Interviewer: The target is RNA polymerase sigma-70 factor expansion family 1, from Bacteroidales.

Target sequence: MRKPRNVTDSNMTFDNIYSEYYQRCFLFAKSYLHDEMLSKDIVSEAMITLWTTMKTEEVDNVRAFLMTVVKNQSLNHLRNEHLRMEARENILNDELYELDFRISSLDACNPTDIFSEEIDRIVNRTLDTLPLQTRNVFRMSRYENKSIKEIADALNISVKGVDYHISKALKALRVSLKDYLYLFFF

Starting minibinder: MSLYERLRYWYDRFMALGESDDVIPKPDNTPEQDRRNKEPLREVDEAFVIFIEVLKEYLKELAQ

Here is the predicted structure of the unmutated complex.
Amino acid sequence: MRKPRNVTDSNMTFDNIYSEYYQRCFLFAKSYLHDEMLSKDIVSEAMITLWTTMKTEEVDNVRAFLMTVVKNQSLNHLRNEHLRMEARENILNDELYELDFRISSLDACNPTDIFSEEIDRIVNRTLDTLPLQTRNVFRMSRYENKSIKEIADALNISVKGVDYHISKALKALRVSLKDYLYLFFF
Amino acid sequence: MSLYERLRYWYDRFMALGESDDVIPKPDNTPEQDRRNKEPLREVDEAFVIFIEVLKEYLKELAQ
């Protein structure tokens, strides 16, 4: 970042930025790190970095700044984990391969804010075609952030039943999105 | 890596991961089969989340 300037980001207080972006940054980090405490630490550090930077430099896009810091710090942690796993005498190739996949996926991700009502409509229309319990399980898992056990208890079904419903929902979404996107992009 | 290339990567990943029948736990699966299916199911779920995020960004760029 460079010298300070008067931009729209200077009109937001840090408290407003924190409230608006903390959960989004946290879920983003957690989706790659699979570690709640580490994800909280990374987001807290990104917020401190933003706060410090805003005191002395211009920030053109606060959202992009935060998500970029979170992405880079998450990548650093995954890469360090990869190095530690490579040094283990009994490391399994499948464990390294899974970690490599998360690193590659995060490195490829553009974490800027993404908006589209059309895609939300396709997802919701697909979920509406599913049996009620399948739809409810998927929404509880995806949008309410409930664990498999919490969902199973709430709906009085087995953990295997929860996994079944999630997999069925994902299969239906795969089909609907493949059909929608084939002619436009691929 | 361009936004289109990111979209293509996550589209291909989400579509390829979802092709296996092993992702869907079946009532007659043994406990070992259920354990093996958990990681592929999580991989598809993660790819879905990312693909939707990238797709929304791509469509935002096209709508400008």

Designer: Every structure and every shift in binding discussed here is computed, not measured.

Interviewer: What does M to Q at position 15 do?

Designer: M15, in the binder's first helix, rests against target R174 and K178. The change brings a predicted gain and becomes the baseline. Glutamine keeps both contacts and hydrogen bonds to R174, including its backbone. A polar tip of similar reach probably suits this charged patch better.

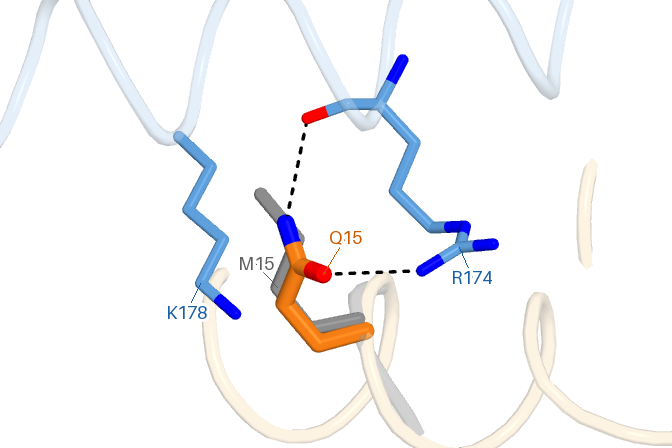
M to Q at position 15 beside target R174 and K178, with the old side chain gray, the new orange and target residues blue. Only one of the repeated predictions is pictured each time, with dashes for its possible hydrogen bonds; the text follows the consensus of the predictions, so the two can differ.

Interviewer: And E to I at position 19?

Designer: E19, on the same helix, only grazes target R174. The modelled interaction gets much weaker, and no reliable pose emerges. So faint a contact doesn't explain this, though losing a negative charge near a basic patch may matter.

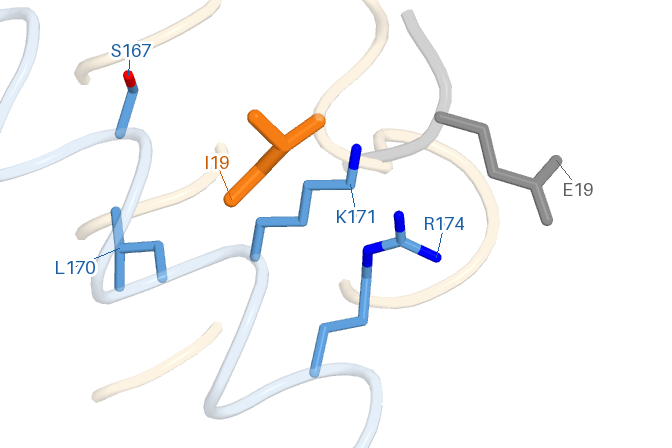
E to I at position 19, overlaid on the earlier pose near target K171 and R174.

Interviewer: What about Y to S at position 9?

Designer: Y9, also in the first helix, lies against target H34. There is a large predicted loss, and the binder cannot be placed with confidence. Serine may be too small to replace the ring, and it favors helices less.

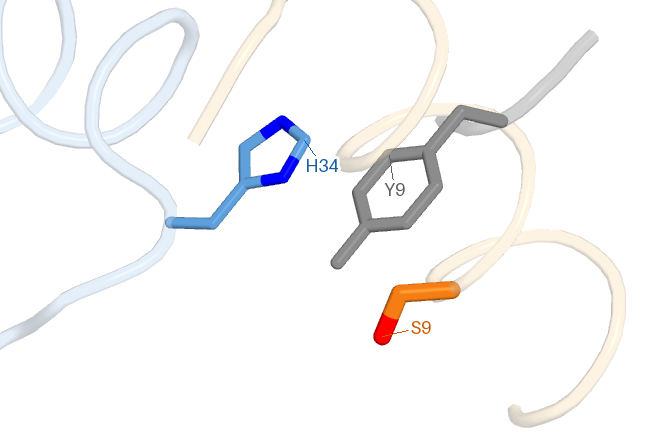
Y to S at position 9, overlaid on the earlier pose near target H34.

Interviewer: How does V to F at position 44 fare?

Designer: V44, in the second helix, touches target L170. The modelled interaction gets much stronger, making this the baseline. Phenylalanine keeps that contact and reaches target K171 and R174, probably covering their hydrocarbon stems as valine cannot. Backbone hydrogen bonds also appear from binder G18 and S20 to target K171, and from binder Q15 to target R174.

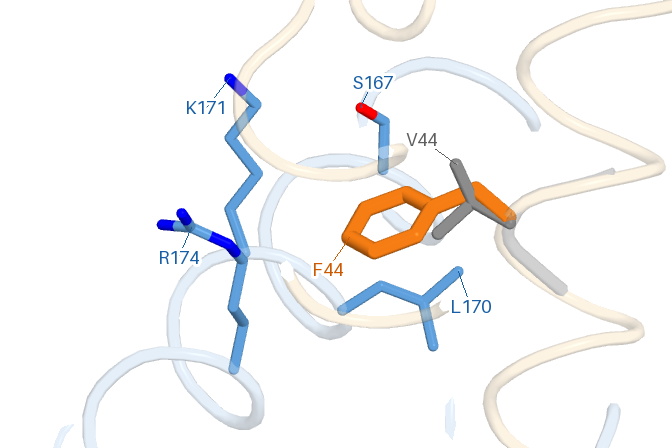
V to F at position 44, with target L170, K171 and R174.

Interviewer: And L to Q at position 41?

Designer: L41, a turn earlier, sits against target D163 and S167. The predicted loss is large. Glutamine finds no lasting contact, and binder D34 stops resting on target K160. Leucine's branched, nonpolar shape seems to fit here despite its polar neighbors.

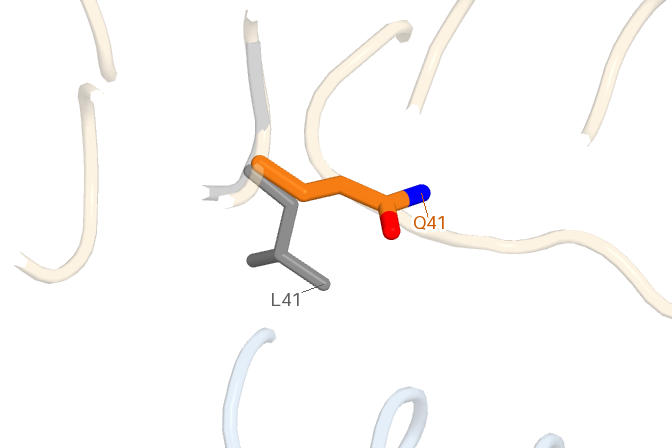
L to Q at position 41, with no target residue near enough to draw.

Interviewer: Suppose a variant combines N to S at position 37, E to Q at position 43 and F to Y at position 48?

Designer: Of these second-helix residues, only F48 holds steady contacts, with target F138, R142, L170 and L173. Together they give a predicted gain, and all enter the baseline. Y48 keeps the same partners, S37 and Q43 stay clear, and binder V23 loses a backbone hydrogen bond to target S167. The contacts don't explain the result, and no single change can take credit.

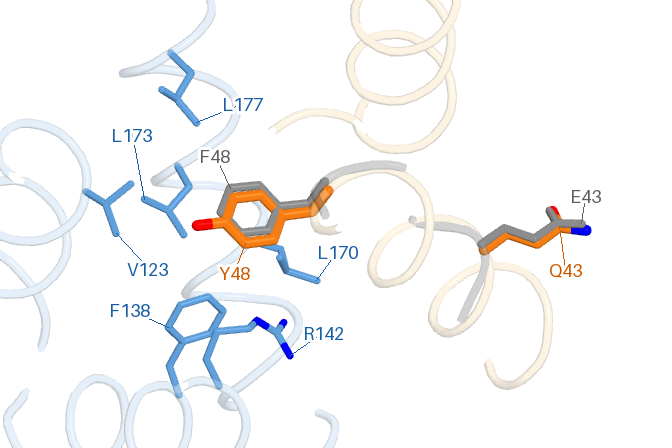
F to Y at position 48 and E to Q at position 43, with target F138, R142, L170 and L173.

Interviewer: What of R to S at position 8, D to E at position 34 and L to K at position 55?

Designer: R8, in the first helix, brushes target F186. In the second, D34 forms a salt bridge with target K160, and L55 nestles against target I119 and L181. The modelled interaction gets far weaker, leaving no dependable pose. Lysine's charge in a hydrophobic patch is a plausible cause, but the changes aren't separated.

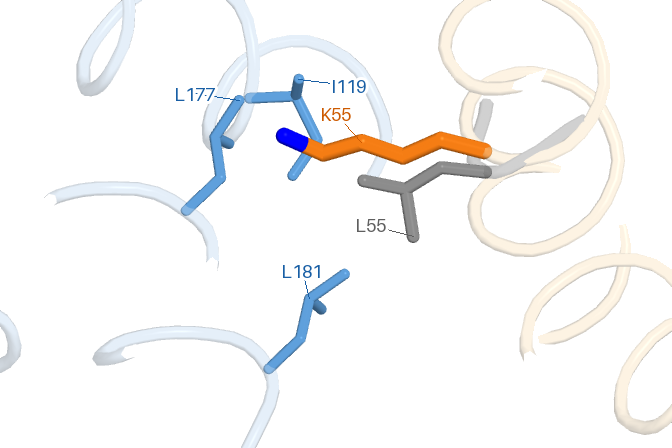
L to K at position 55, overlaid on the earlier pose near target I119, L177 and L181.

Interviewer: And P to I at position 40?

Designer: P40, in the second helix, has no stable contact with the target. A predicted gain makes this variant the baseline. Isoleucine has no stable contact either, while binder V23 gains target K171 and binder Y11 loses target K178. Removing a proline may steady the helix carrying binder L41 and F44.

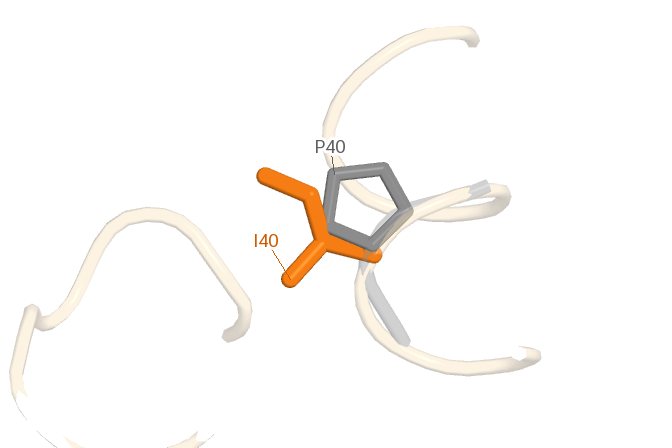
P to I at position 40, with no target residue near enough to draw.

Interviewer: What happens with I to T at position 24?

Designer: I24, in the binder's loop, leans on target Y164 and K171. Predicted binding is about the same, so the baseline stays. Threonine keeps target Y164 and hydrogen bonds to target S167, and binder E19 gains a salt bridge to target R174. However, binder Q15, G18 and S20 lose hydrogen bonds, so the effects may cancel.

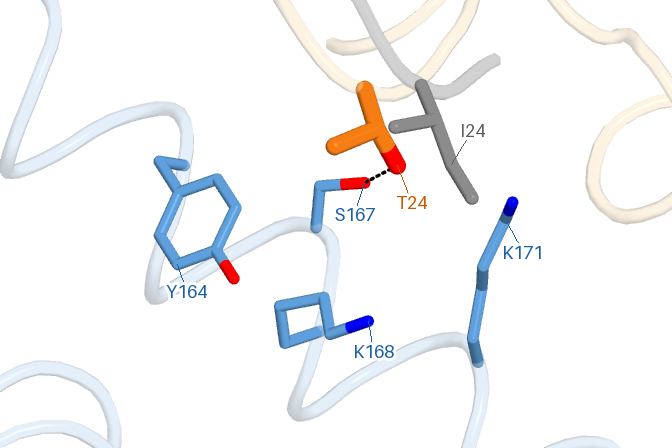
I to T at position 24, with target Y164, S167 and K171.

Interviewer: How about K to A at position 26, L to M at position 41 and L to Y at position 59?

Designer: The loop's K26 hydrogen bonds through its backbone to target K160. L41 touches target D163, I166 and S167, and L59, late in the second helix, touches target F115. The result is a large predicted loss. A26 keeps its bond and Y59 adds target I119, Y180 and F184, but M41 retains only target D163, and binder K38 loses its salt bridge to that residue. Poorer fit at position 41 would echo the glutamine variant, though it isn't isolated here.

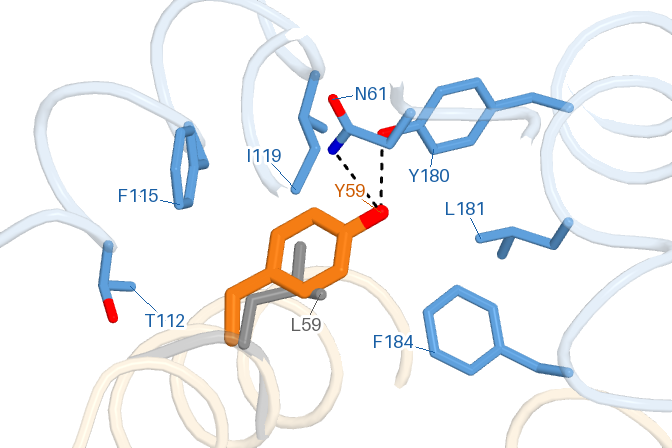
L to Y at position 59, with target F115, I119, Y180 and F184.

Interviewer: And K to R at position 26?

Designer: K26 has that backbone bond to target K160. The modelled interaction is essentially unchanged, and lysine stays. Arginine makes the same bond, which presumably depends little on the side chain.

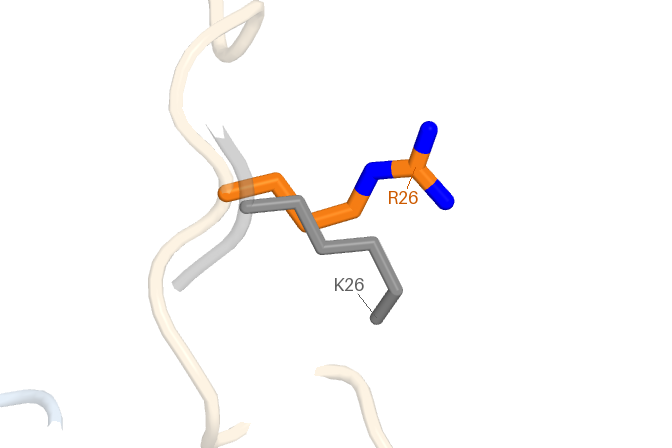
K to R at position 26, with no target residue near enough to draw.

Interviewer: What about L to D at position 41, F to Y at position 44 and L to Y at position 62?

Designer: L41 meets target D163, I166 and S167, and F44 covers target L170, K171 and R174. L62, near the binder's end, skims target N61 and A64. This variant suffers a large predicted loss and has no trustworthy pose. The new aspartate may be repelled by target D163, although either tyrosine could contribute.

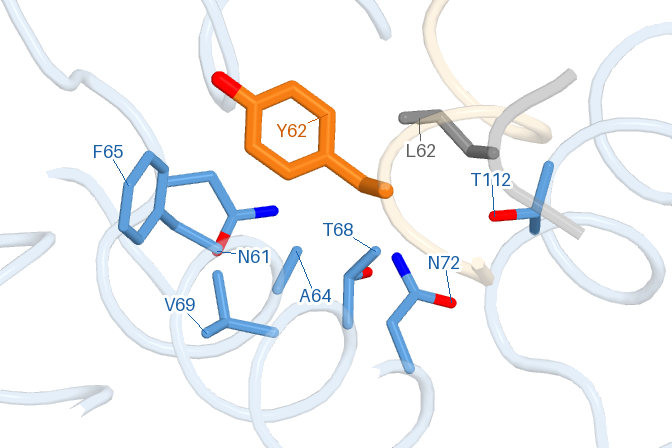
L to Y at position 62, with target N61 and A64.

Interviewer: What does D to Q at position 45 do?

Designer: D45, midway along the second helix, forms a salt bridge with target R142 and touches target L170. Predicted binding holds level, so the baseline stands. Glutamine gives up the bridge but touches target I166 as well as L170, perhaps an even trade.

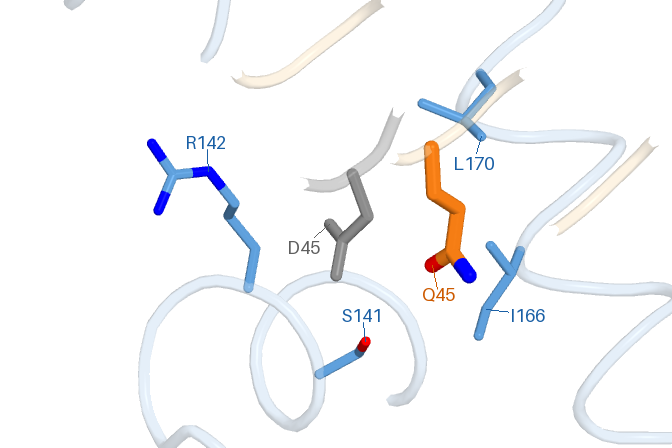
D to Q at position 45, with target R142, I166 and L170.

Interviewer: And K to E at position 60?

Designer: K60, toward that helix's end, scarcely reaches target T112. There is no clear predicted gain or loss, and the change isn't kept. Glutamate settles against target I114 and the pose shifts, suggesting this edge accepts either charge.

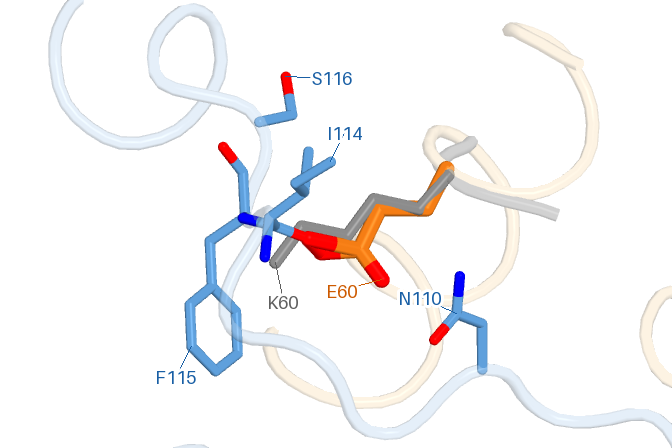
K to E at position 60, with target I114, F115 and S116.

Interviewer: How does P to V at position 27 fare?

Designer: P27, in the loop, lightly brushes target K160. The modelled interaction is about as strong as before, so proline remains. Valine's contact is equally faint, which may be why the swap matters little.

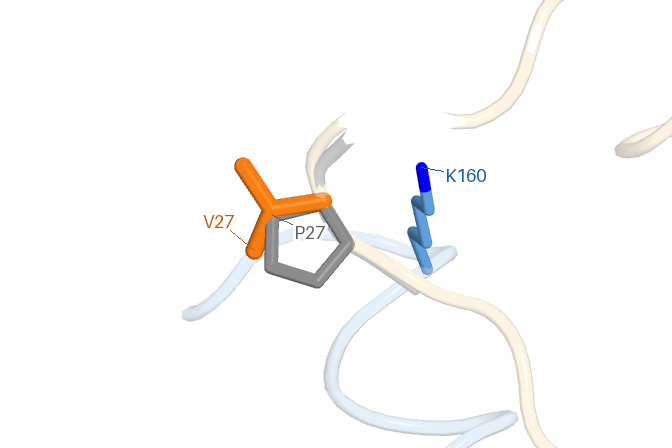
P to V at position 27, with target K160.

Interviewer: And D to R at position 45?

Designer: D45 still pairs with target R142 and touches target L170. Predicted binding hardly moves, and the baseline holds. Arginine hydrogen bonds to target S141 and lies along target I166 and L170. As with glutamine, the salt bridge appears replaceable.

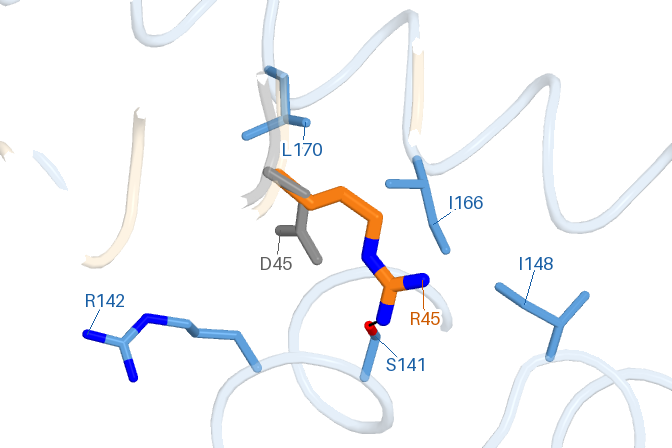
D to R at position 45, with target S141, R142, I166 and L170.

Interviewer: Which design comes out best overall?

Designer: The one carrying M to Q at position 15, N to S at position 37, P to I at position 40, E to Q at position 43, V to F at position 44 and F to Y at position 48. It shows a large predicted gain over the start, with a confidently modelled interface.

Final sequence: MSLYERLRYWYDRFQALGESDDVIPKPDNTPEQDRRSKEILRQFDEAYVIFIEVLKEYLKELAQ

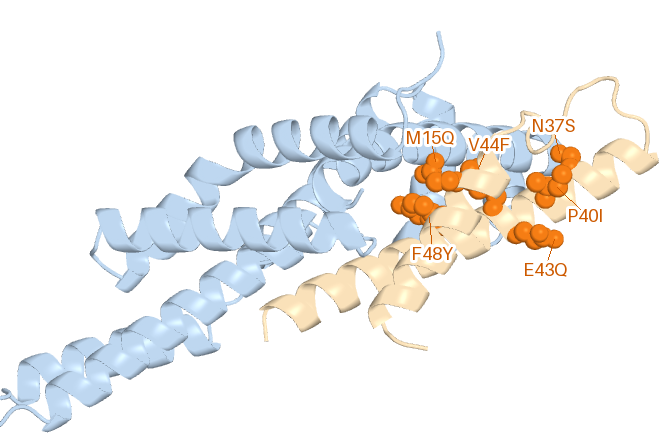
The final complex, with the target pale blue, the binder pale orange and the changed side chains as orange spheres.

Interviewer: So what does this target want from a binder?

Designer: The predictions favor a largely hydrophobic face on the second helix. That means leucine at 41 against target D163, I166 and S167, phenylalanine at 44 across target L170, K171 and R174, an aromatic ring at 48 by target F138 and L173, and probably a nonpolar residue at 55 by target I119 and L181. Isoleucine is preferred to proline at 40, even without direct contact.

On the first helix, they favor glutamine at 15, hydrogen bonding to target R174, while binder L7 and Y11 cover target L181, F185 and F186. Backbone bonds in and near the loop hold target K160 and K171. Binder positions 24, 26, 27, 45 and 60 tolerate the single changes tried.

The predictions argue against glutamine at 41, serine at 9 and isoleucine at 19. Charge at 41 or 55 also looks best avoided, though that evidence comes only from combined changes.